# A nanobody and a glucose transporter domain, mutant by mutant

We start with a 125-residue nanobody that rests its three CDR loops and part of its framework against the target, the EIIA type-1 domain of the glucose-specific PTS component EIIBCA from Corynebacterium glutamicum. Every structure and binding effect here is computed, and none is measured.

The target sequence: DPIFAAGKLGPGIAIEPTGNTVVAPADATVILVQKSGHAVALRLESGVELLIHIGLDTVQLGGEGFKVHVERKQQVKAGDPLITFDPEFIRSKNLPLITPVVVSN

The starting nanobody: EVQLVESGGRLVRTGGSLRLSCAASGYTYSNYFMGWFRQAPGKEREVVAAIDGESGSTWYADSVKGRFTISRDNAKNTVYLQMNSLKPEDTAVYYCARLDFYPDPDGGLLEKTYWGQGTQVTVSS

Modelled complex:
């Protein structure tokens, strides 16, 4: 799962990405960008905090395969790009692309 | 510090049922994401089902919707995969994976991913 910027959670809270860019699901403030670029957290206008984590075990890539478009404290609107990732590279490392979208507060 | 142990894989006939367990040992946080994956010979590993440990919300691959159910028992630190109406194409090694999140004392969020060693499910015609 990528996030779910465009796709909606059915009964689940994860997405299997069909593209290569995680976008903001709603207007939000960026509150965290993980050092290795594989995860970002947002505070939505409702006060909900979401953590969007691209793939599993992708922290081990050390930022390779990820391009971050935002920084902490940045305001974003729904649809704004957050992180672009290289699905073929990540798959070549035998890591899943399913992307958790977790409420973190 | 968390170790995942899958169990329950065995040989079953087409149309049968099987329940897999993924027990986590060690100290864990309540904020976690858990998924079941499978890998058949000559194929890439694919996600089958997932669950958010805090909310209990679930996700299923289209190929297993209506036949498989993921569930959790947080008191036992165990996640289950109930597999019904099994087909030969469900034959695979099934793995569980868990992604934990916990606060960093220096601010921010730490994470850790754990993988189990796999359990074989074989569905005979």

Numbering runs sequentially along each chain, not by an antibody scheme. The binder's Phe33, Phe37, Val47 and Trp59 cover a hydrophobic patch made of the target's Ala14, Leu56, Pro96, Ile98 and Pro100. Next door, CDR3 lays Leu99, Phe101 and Leu109 around target Leu51 and His53, while its Glu111 hydrogen-bonds to target His38 and His53. We compare each mutant with the working design, meaning the best so far.

## 1. Asp52 to Ile, Glu54 to Ile, Thr113 to Lys

We change Asp52 and Glu54 in CDR2 to Ile and Thr113 in CDR3 to Lys, and the mutant ranks worse. The two acids originally graze target Ile13, Val102 and Val103, and the threonine leans on target Asp57. The mutant cannot be placed reliably, so contacts cannot tell us which edit hurts.

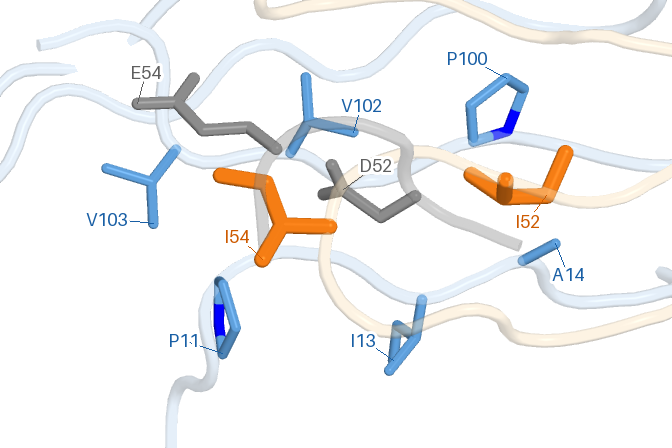
Asp52 to Ile and Glu54 to Ile near target Ile13, Val102 and Val103, with old side chains gray, new ones orange and target residues blue. Dashes in these pictures mark polar contacts in a single prediction; the text follows the consensus of the predictions, so the two can differ.

## 2. Phe101 to Ser

Changing Phe101 to Ser in CDR3 leaves the prediction about level. The ring lies against target Leu51 and His53, whereas serine hardly reaches the leucine. New contacts elsewhere may compensate, including a hydrogen bond from binder Trp59 to the backbone of target Ala14.

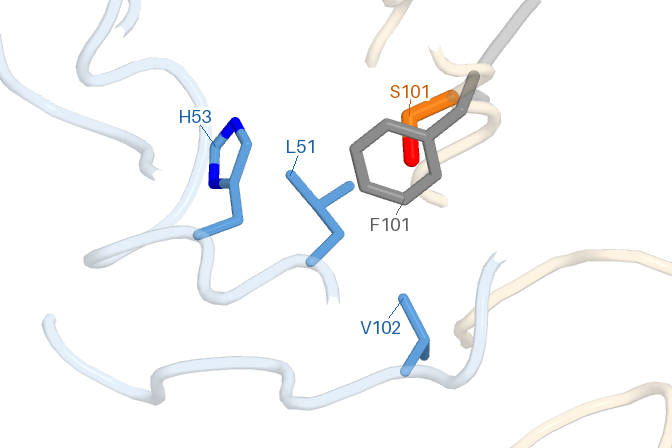
Phe101 to Ser, beside target Leu51, His53 and Val102.

## 3. Thr113 to Tyr

Thr113 to Tyr, on its own, gives a poorer predicted binder. Threonine fits against target Asp57, but with tyrosine the binder's placement becomes uncertain. Perhaps there is too little room for a ring.

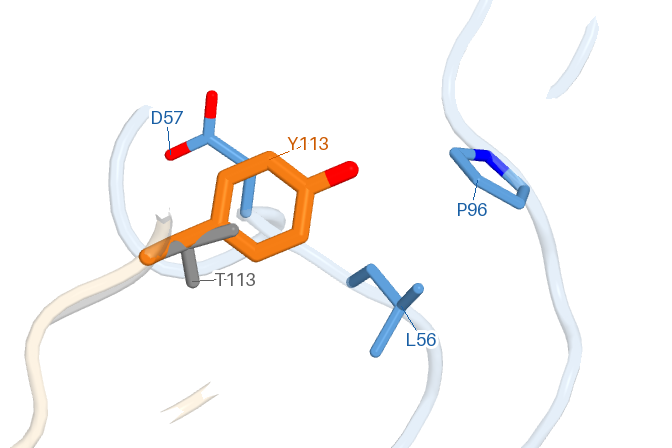
Thr113 to Tyr, with target Leu56, Asp57 and Pro96.

## 4. Gly107 to Asp, Gly108 to Glu, Thr113 to Val

With three CDR3 edits, Gly107 to Asp, Gly108 to Glu and Thr113 to Val, the ranking hardly moves. Binder position 107, previously without a steady partner, forms a salt bridge with target Arg72, while Glu108 only skims the surface. Valine, close to threonine in shape, keeps the contact with target Asp57. We stay with the starting design.

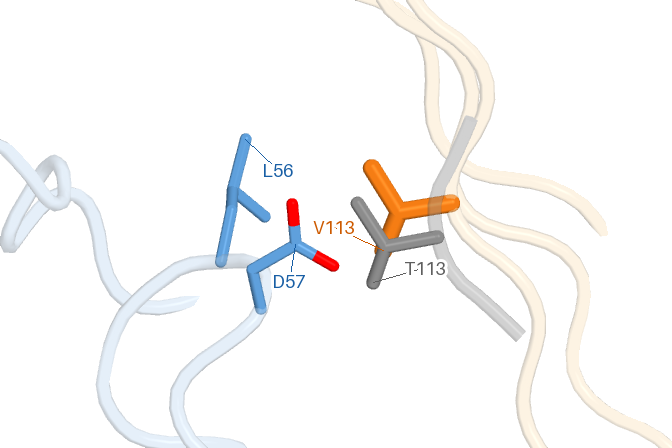
Thr113 to Val, next to target Leu56 and Asp57.

## 5. Thr113 to Trp

Now take Thr113 to Trp, and the mutant comes out far behind in the prediction. The threonine's fit against target Asp57 gives way to a complex with no dependable arrangement. Tryptophan is bigger than tyrosine and fares worse, which suggests a size limit.

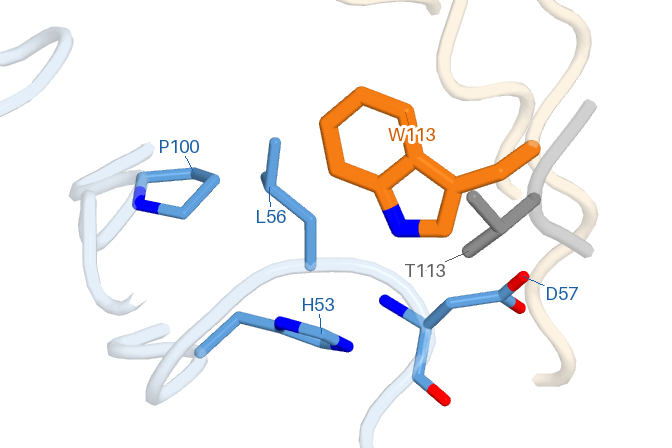
Thr113 to Trp, among target His53, Leu56, Asp57 and Pro100.

## 6. Phe101 to Trp, Gly107 to Asp, Thr113 to Val

Combining Phe101 to Trp, Gly107 to Asp and Thr113 to Val gives roughly a tie in the prediction. The tryptophan covers target Leu51 and trades His53 for Val102, the valine stays against target Asp57, and the aspartate finds no lasting partner. Binder Glu111 loses its packing against target His38, His53 and Val59, possibly cancelling a gain.

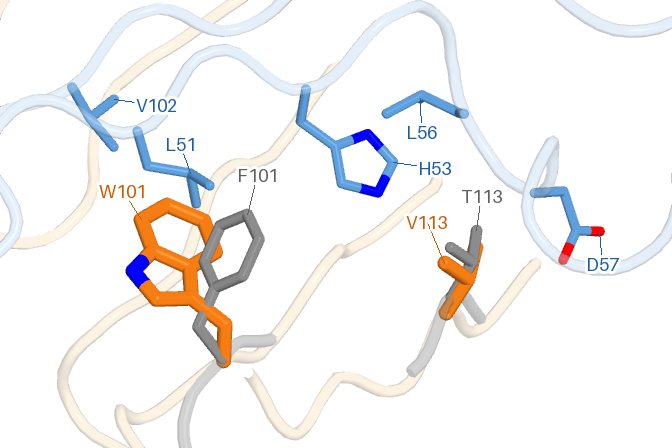
Phe101 to Trp and Thr113 to Val, with target Leu51, His53, Asp57 and Val102.

## 7. Ser57 to Gly, Phe101 to Trp, Gly107 to Asp

Here Ser57 to Gly in CDR2 joins Phe101 to Trp and Gly107 to Asp, and the modelled interface improves greatly. The broad indole ring spans target Leu51, Val102 and Ser104, and the aspartate forms a salt bridge with target Lys35. Glycine gives up most of serine's contact with target Gly12 and Ile13.

The contrast with mutant 6 hints that removing this side chain helps the binder settle, but position 113 also differs, so no single edit gets the credit. All three enter the working design.

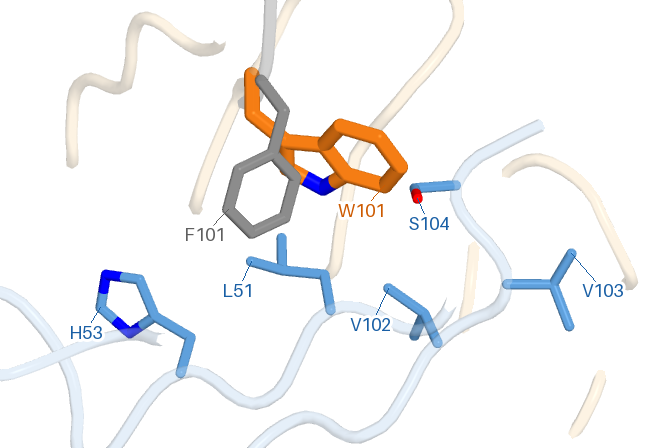
Phe101 to Trp, beside target Leu51, His53, Val102 and Ser104.

## 8. Leu99 to Lys

With Leu99 to Lys in CDR3, we expect a much weaker binder. Leucine nestles against target His53 and Leu56, whereas the lysine mutant has no trustworthy placement. The likely cost is putting a charge into a largely nonpolar contact.

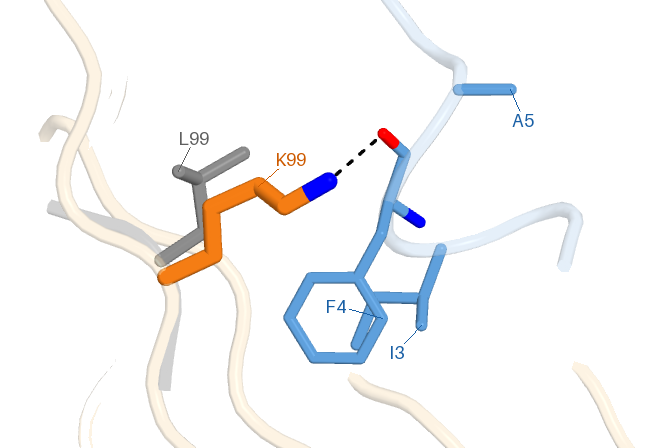
Leu99 to Lys, with the old binder laid onto the new pose, near target Ile3, Phe4 and Ala5.

## 9. Asp100 to Glu, Trp101 to Phe, Gly108 to Glu

This CDR3 mutant carries Asp100 to Glu, Trp101 to Phe and Gly108 to Glu, and it ranks worse. The binder sits differently, its ring at 101 leaving target Leu51, Val102 and Ser104 for His53, Leu56 and Pro100. Neither acid at binder position 100 holds a contact, and Glu108 just brushes target Gln34. We cannot separate the three effects here.

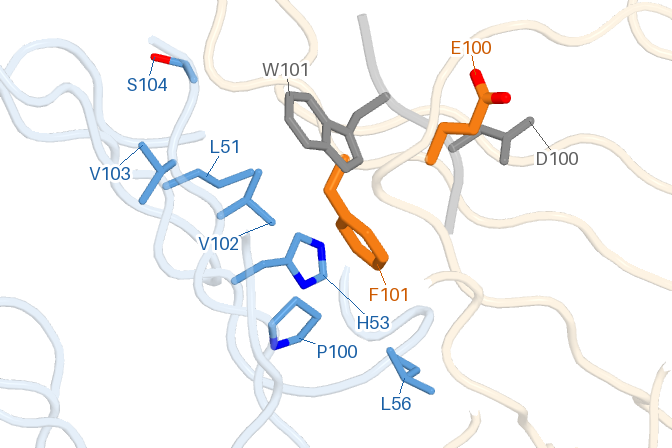
Trp101 to Phe and Asp100 to Glu, with target Leu51, His53, Leu56, Pro100 and Val102.

## 10. Gly108 to Glu

Gly108 to Glu alone comes out ahead in the prediction. Glycine grazes target Leu32, and glutamate extends that light touch to Gln34 and Lys35. Meanwhile, binder Asp107 gains a salt bridge with target Arg72, though binder Trp59 loses contact with target Glu16. Extra negative charge plausibly suits the nearby lysine and arginine. We carry Glu108 forward.

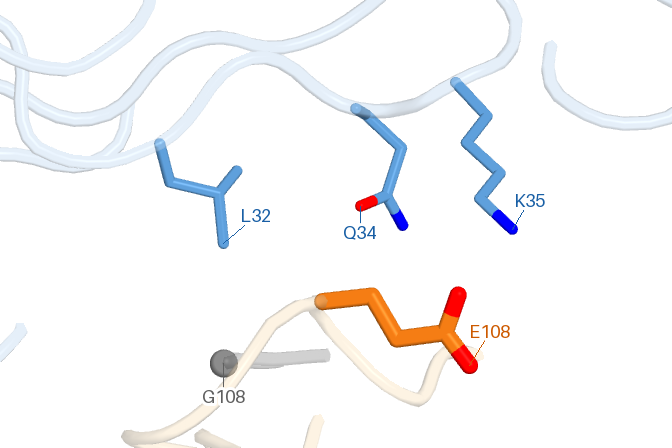
Gly108 to Glu, near target Leu32, Gln34 and Lys35.

## 11. Trp101 to Phe

When Trp101 to Phe is the only edit, the modelled interface deteriorates. The smaller ring keeps target Leu51 but loses Val102, which also slips away from binder Asp52. A new hydrogen bond from binder Trp115 to target Asp57 apparently cannot repay the lost hydrophobic cover.

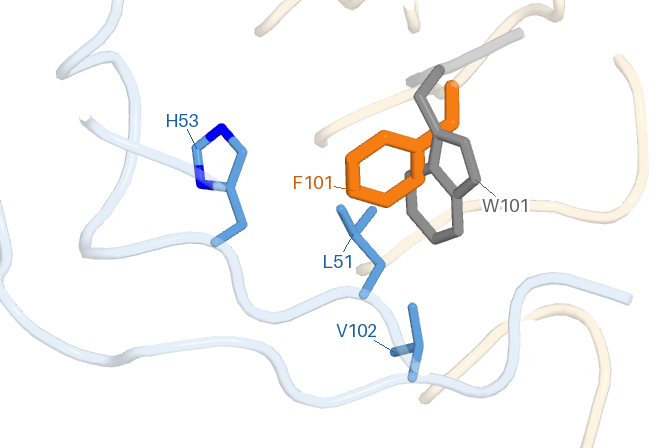
Trp101 to Phe, facing target Leu51, His53 and Val102.

## 12. Thr113 to Arg

Thr113 to Arg makes a far poorer predicted binder. Arginine forms a salt bridge with target Asp57, replacing the hydrogen bond that threonine makes to that residue's backbone in the working design. But the binder shifts, and its Phe33 and Phe37 both lose target Leu56. Making room for the charge pair seems to disturb more valuable packing.

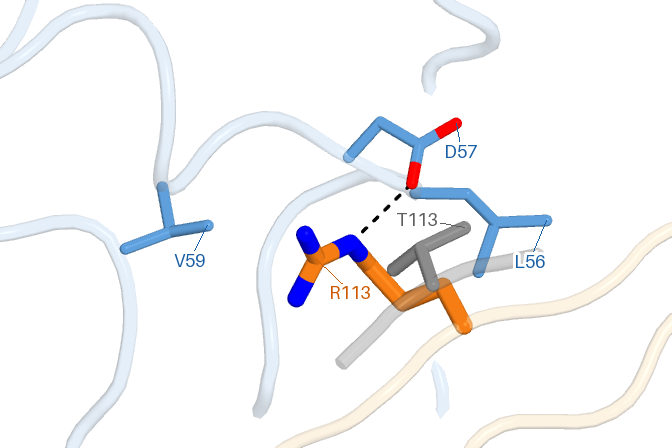
Thr113 to Arg, beside target Leu56, Asp57 and Val59.

## 13. Trp101 to Phe, Glu111 to Asp

Pair Trp101 to Phe with Glu111 to Asp, also in CDR3, and the mutant ranks far worse. The shorter acid still hydrogen-bonds to target His38 and His53, but loses glutamate's hold on target Gln34 and Val59. Although phenylalanine finds additional neighbours, the binder shifts, pulling its Phe33 and Phe37 off target Leu56. The drop exceeds that of mutant 11, suggesting that glutamate's reach matters.

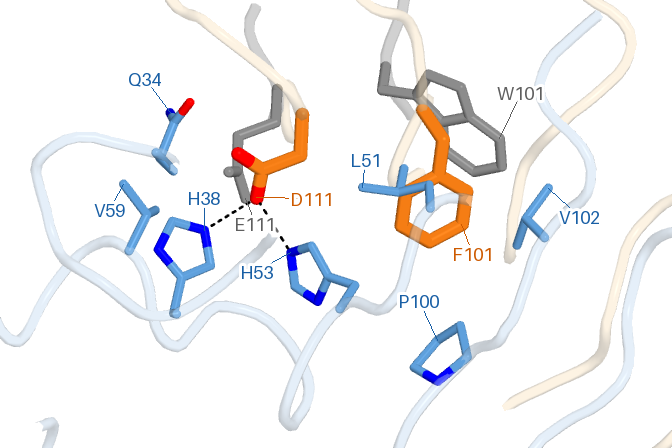
Glu111 to Asp and Trp101 to Phe, with target Gln34, His38, Leu51, His53 and Val59.

## 14. Asp52 to Ser, Trp101 to Leu

Asp52 to Ser with Trp101 to Leu is expected to give a much weaker binder. Serine retains the aspartate's contact with target Ile13 but not Val102. Leucine touches target Leu51 and Val102 as tryptophan does, so the contacts explain little of this large drop. The smaller side chains may simply bury less surface.

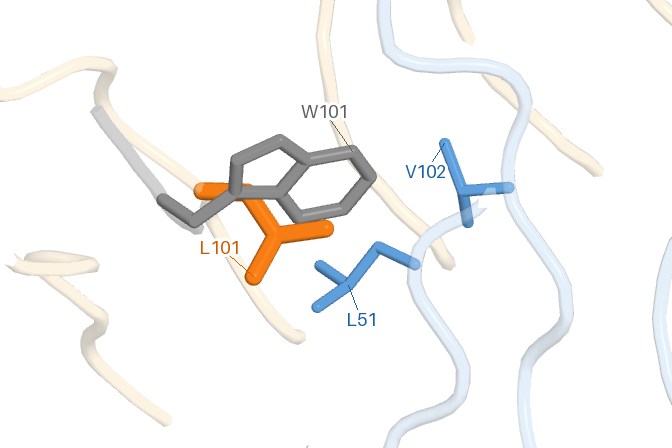
Trp101 to Leu, alongside target Leu51 and Val102.

## 15. Glu111 to Tyr

On changing Glu111 to Tyr, the modelled interface deteriorates sharply. Tyrosine lies against target Gln34, Ala39, Leu51 and His53, but glutamate's hydrogen bonds to target Gln34, His38 and His53 are gone. This polar cluster appears to favor a carboxylate over aromatic bulk.

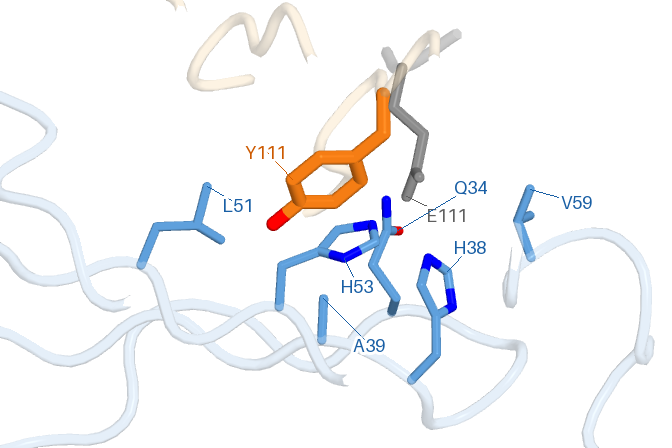
Glu111 to Tyr, among target Gln34, His38, Ala39, Leu51 and His53.

## 16. Trp101 to Phe, Glu108 to Gly

Together, Trp101 to Phe and Glu108 to Gly come out far behind in the prediction. The ring again loses target Val102, glycine only grazes target Leu32, and binder Asp107 switches its salt bridge from target Arg72 to Lys35. Mutants 10 and 11 suggest that both edits contribute.

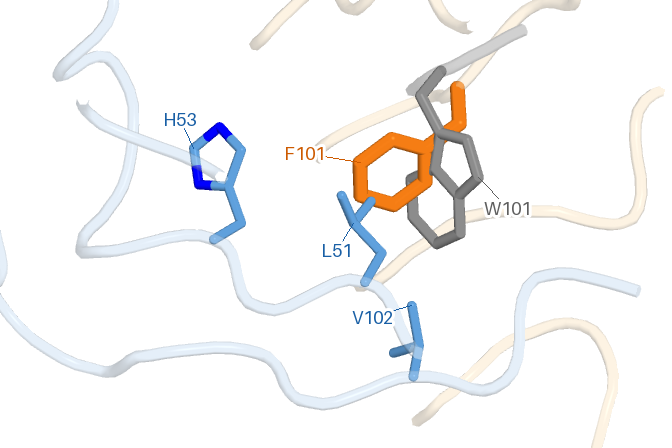
Trp101 to Phe, shown with target Leu51, His53 and Val102.

## 17. Pro103 to Ile, Thr113 to Val

With Pro103 to Ile and Thr113 to Val, both in CDR3, the mutant ranks slightly better. Isoleucine reaches the hydrophobic target Leu32, where proline has no steady contact. Valine stays against target Asp57 without threonine's hydrogen bond, and binder Asp107 gains contact with target Ile31 and a backbone hydrogen bond to target Arg72. We cannot apportion the small gain, and both edits join the working design.

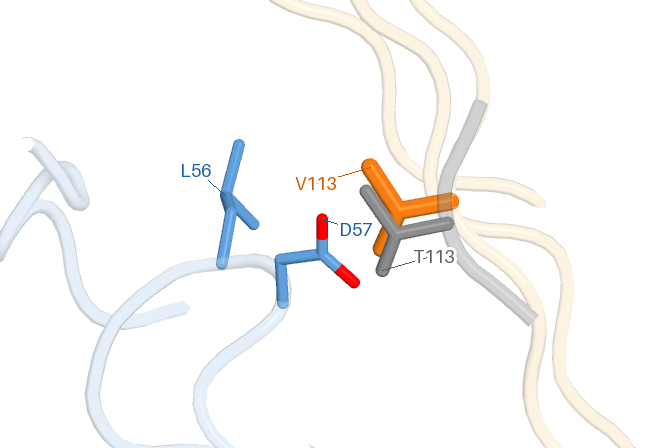
Thr113 to Val, near target Leu56 and Asp57.

## 18. Gly57 to Leu, Leu99 to Thr

Changing Gly57 to Leu and Leu99 to Thr yields a far poorer predicted binder. The new leucine meets target Gly10 and Gly12, while binder Phe33 and Asp52 lose target Ile13. Threonine gives up target His53 and scarcely reaches Leu56. Crowding at CDR2, lost packing at CDR3, or both could be responsible.

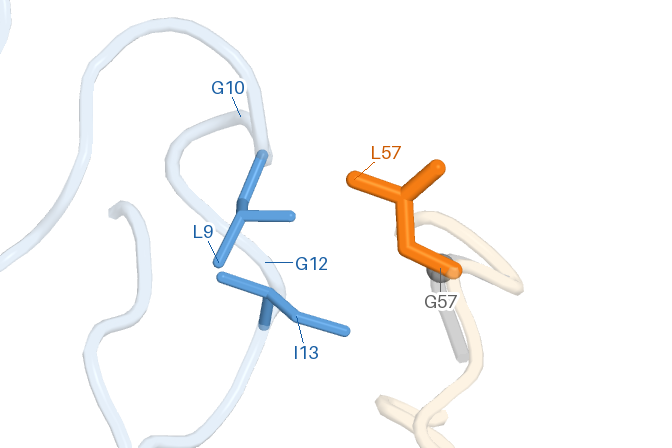
Gly57 to Leu, beside target Leu9, Gly10, Gly12 and Ile13.

## What this target wants from a binder

The best design overall is mutant 17, which ranks far better than the start and has a confidently predicted interface. It carries Gly57, Trp101, Ile103, Asp107, Glu108 and Val113.

Its sequence: EVQLVESGGRLVRTGGSLRLSCAASGYTYSNYFMGWFRQAPGKEREVVAAIDGESGGTWYADSVKGRFTISRDNAKNTVYLQMNSLKPEDTAVYYCARLDWYIDPDDELLEKVYWGQGTQVTVSS

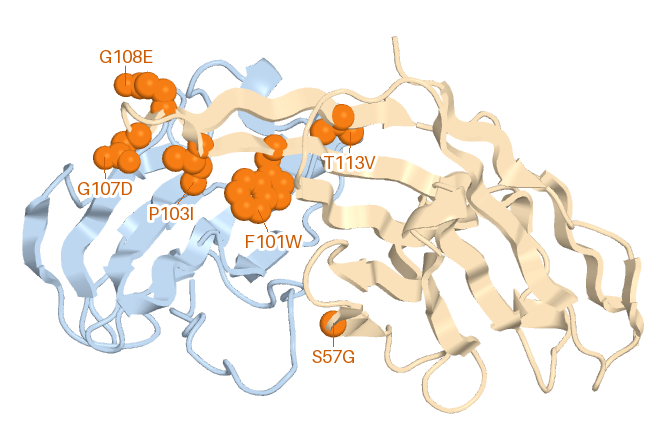
The whole final complex, with the target pale blue, the binder pale orange and side chains that differ from the start as orange spheres.

The predictions favor broad hydrophobic cover. Binder Phe33, Phe37, Val47 and Trp59, never varied here, spread over the patch around target Leu56 and Ile98. Beside them, the favored choices are leucine at binder position 99 and tryptophan at 101, bridging target Leu51 and Val102.

Around that core, the predictions favor glutamate at binder position 111, reaching target His38 and His53, and acids at 107 and 108, near target Lys35 and Arg72. In the final model, binder Glu108 makes the salt bridge to that arginine. Binder position 113 suits a compact threonine or valine, while support for Asp52, Gly57 and Ile103 comes only from combined edits.

They disfavor long or bulky side chains at binder position 113, lysine at 99, a smaller replacement for Trp101, and a shorter or aromatic one for Glu111. Even a new salt bridge appears to be a poor trade when it disturbs the hydrophobic core.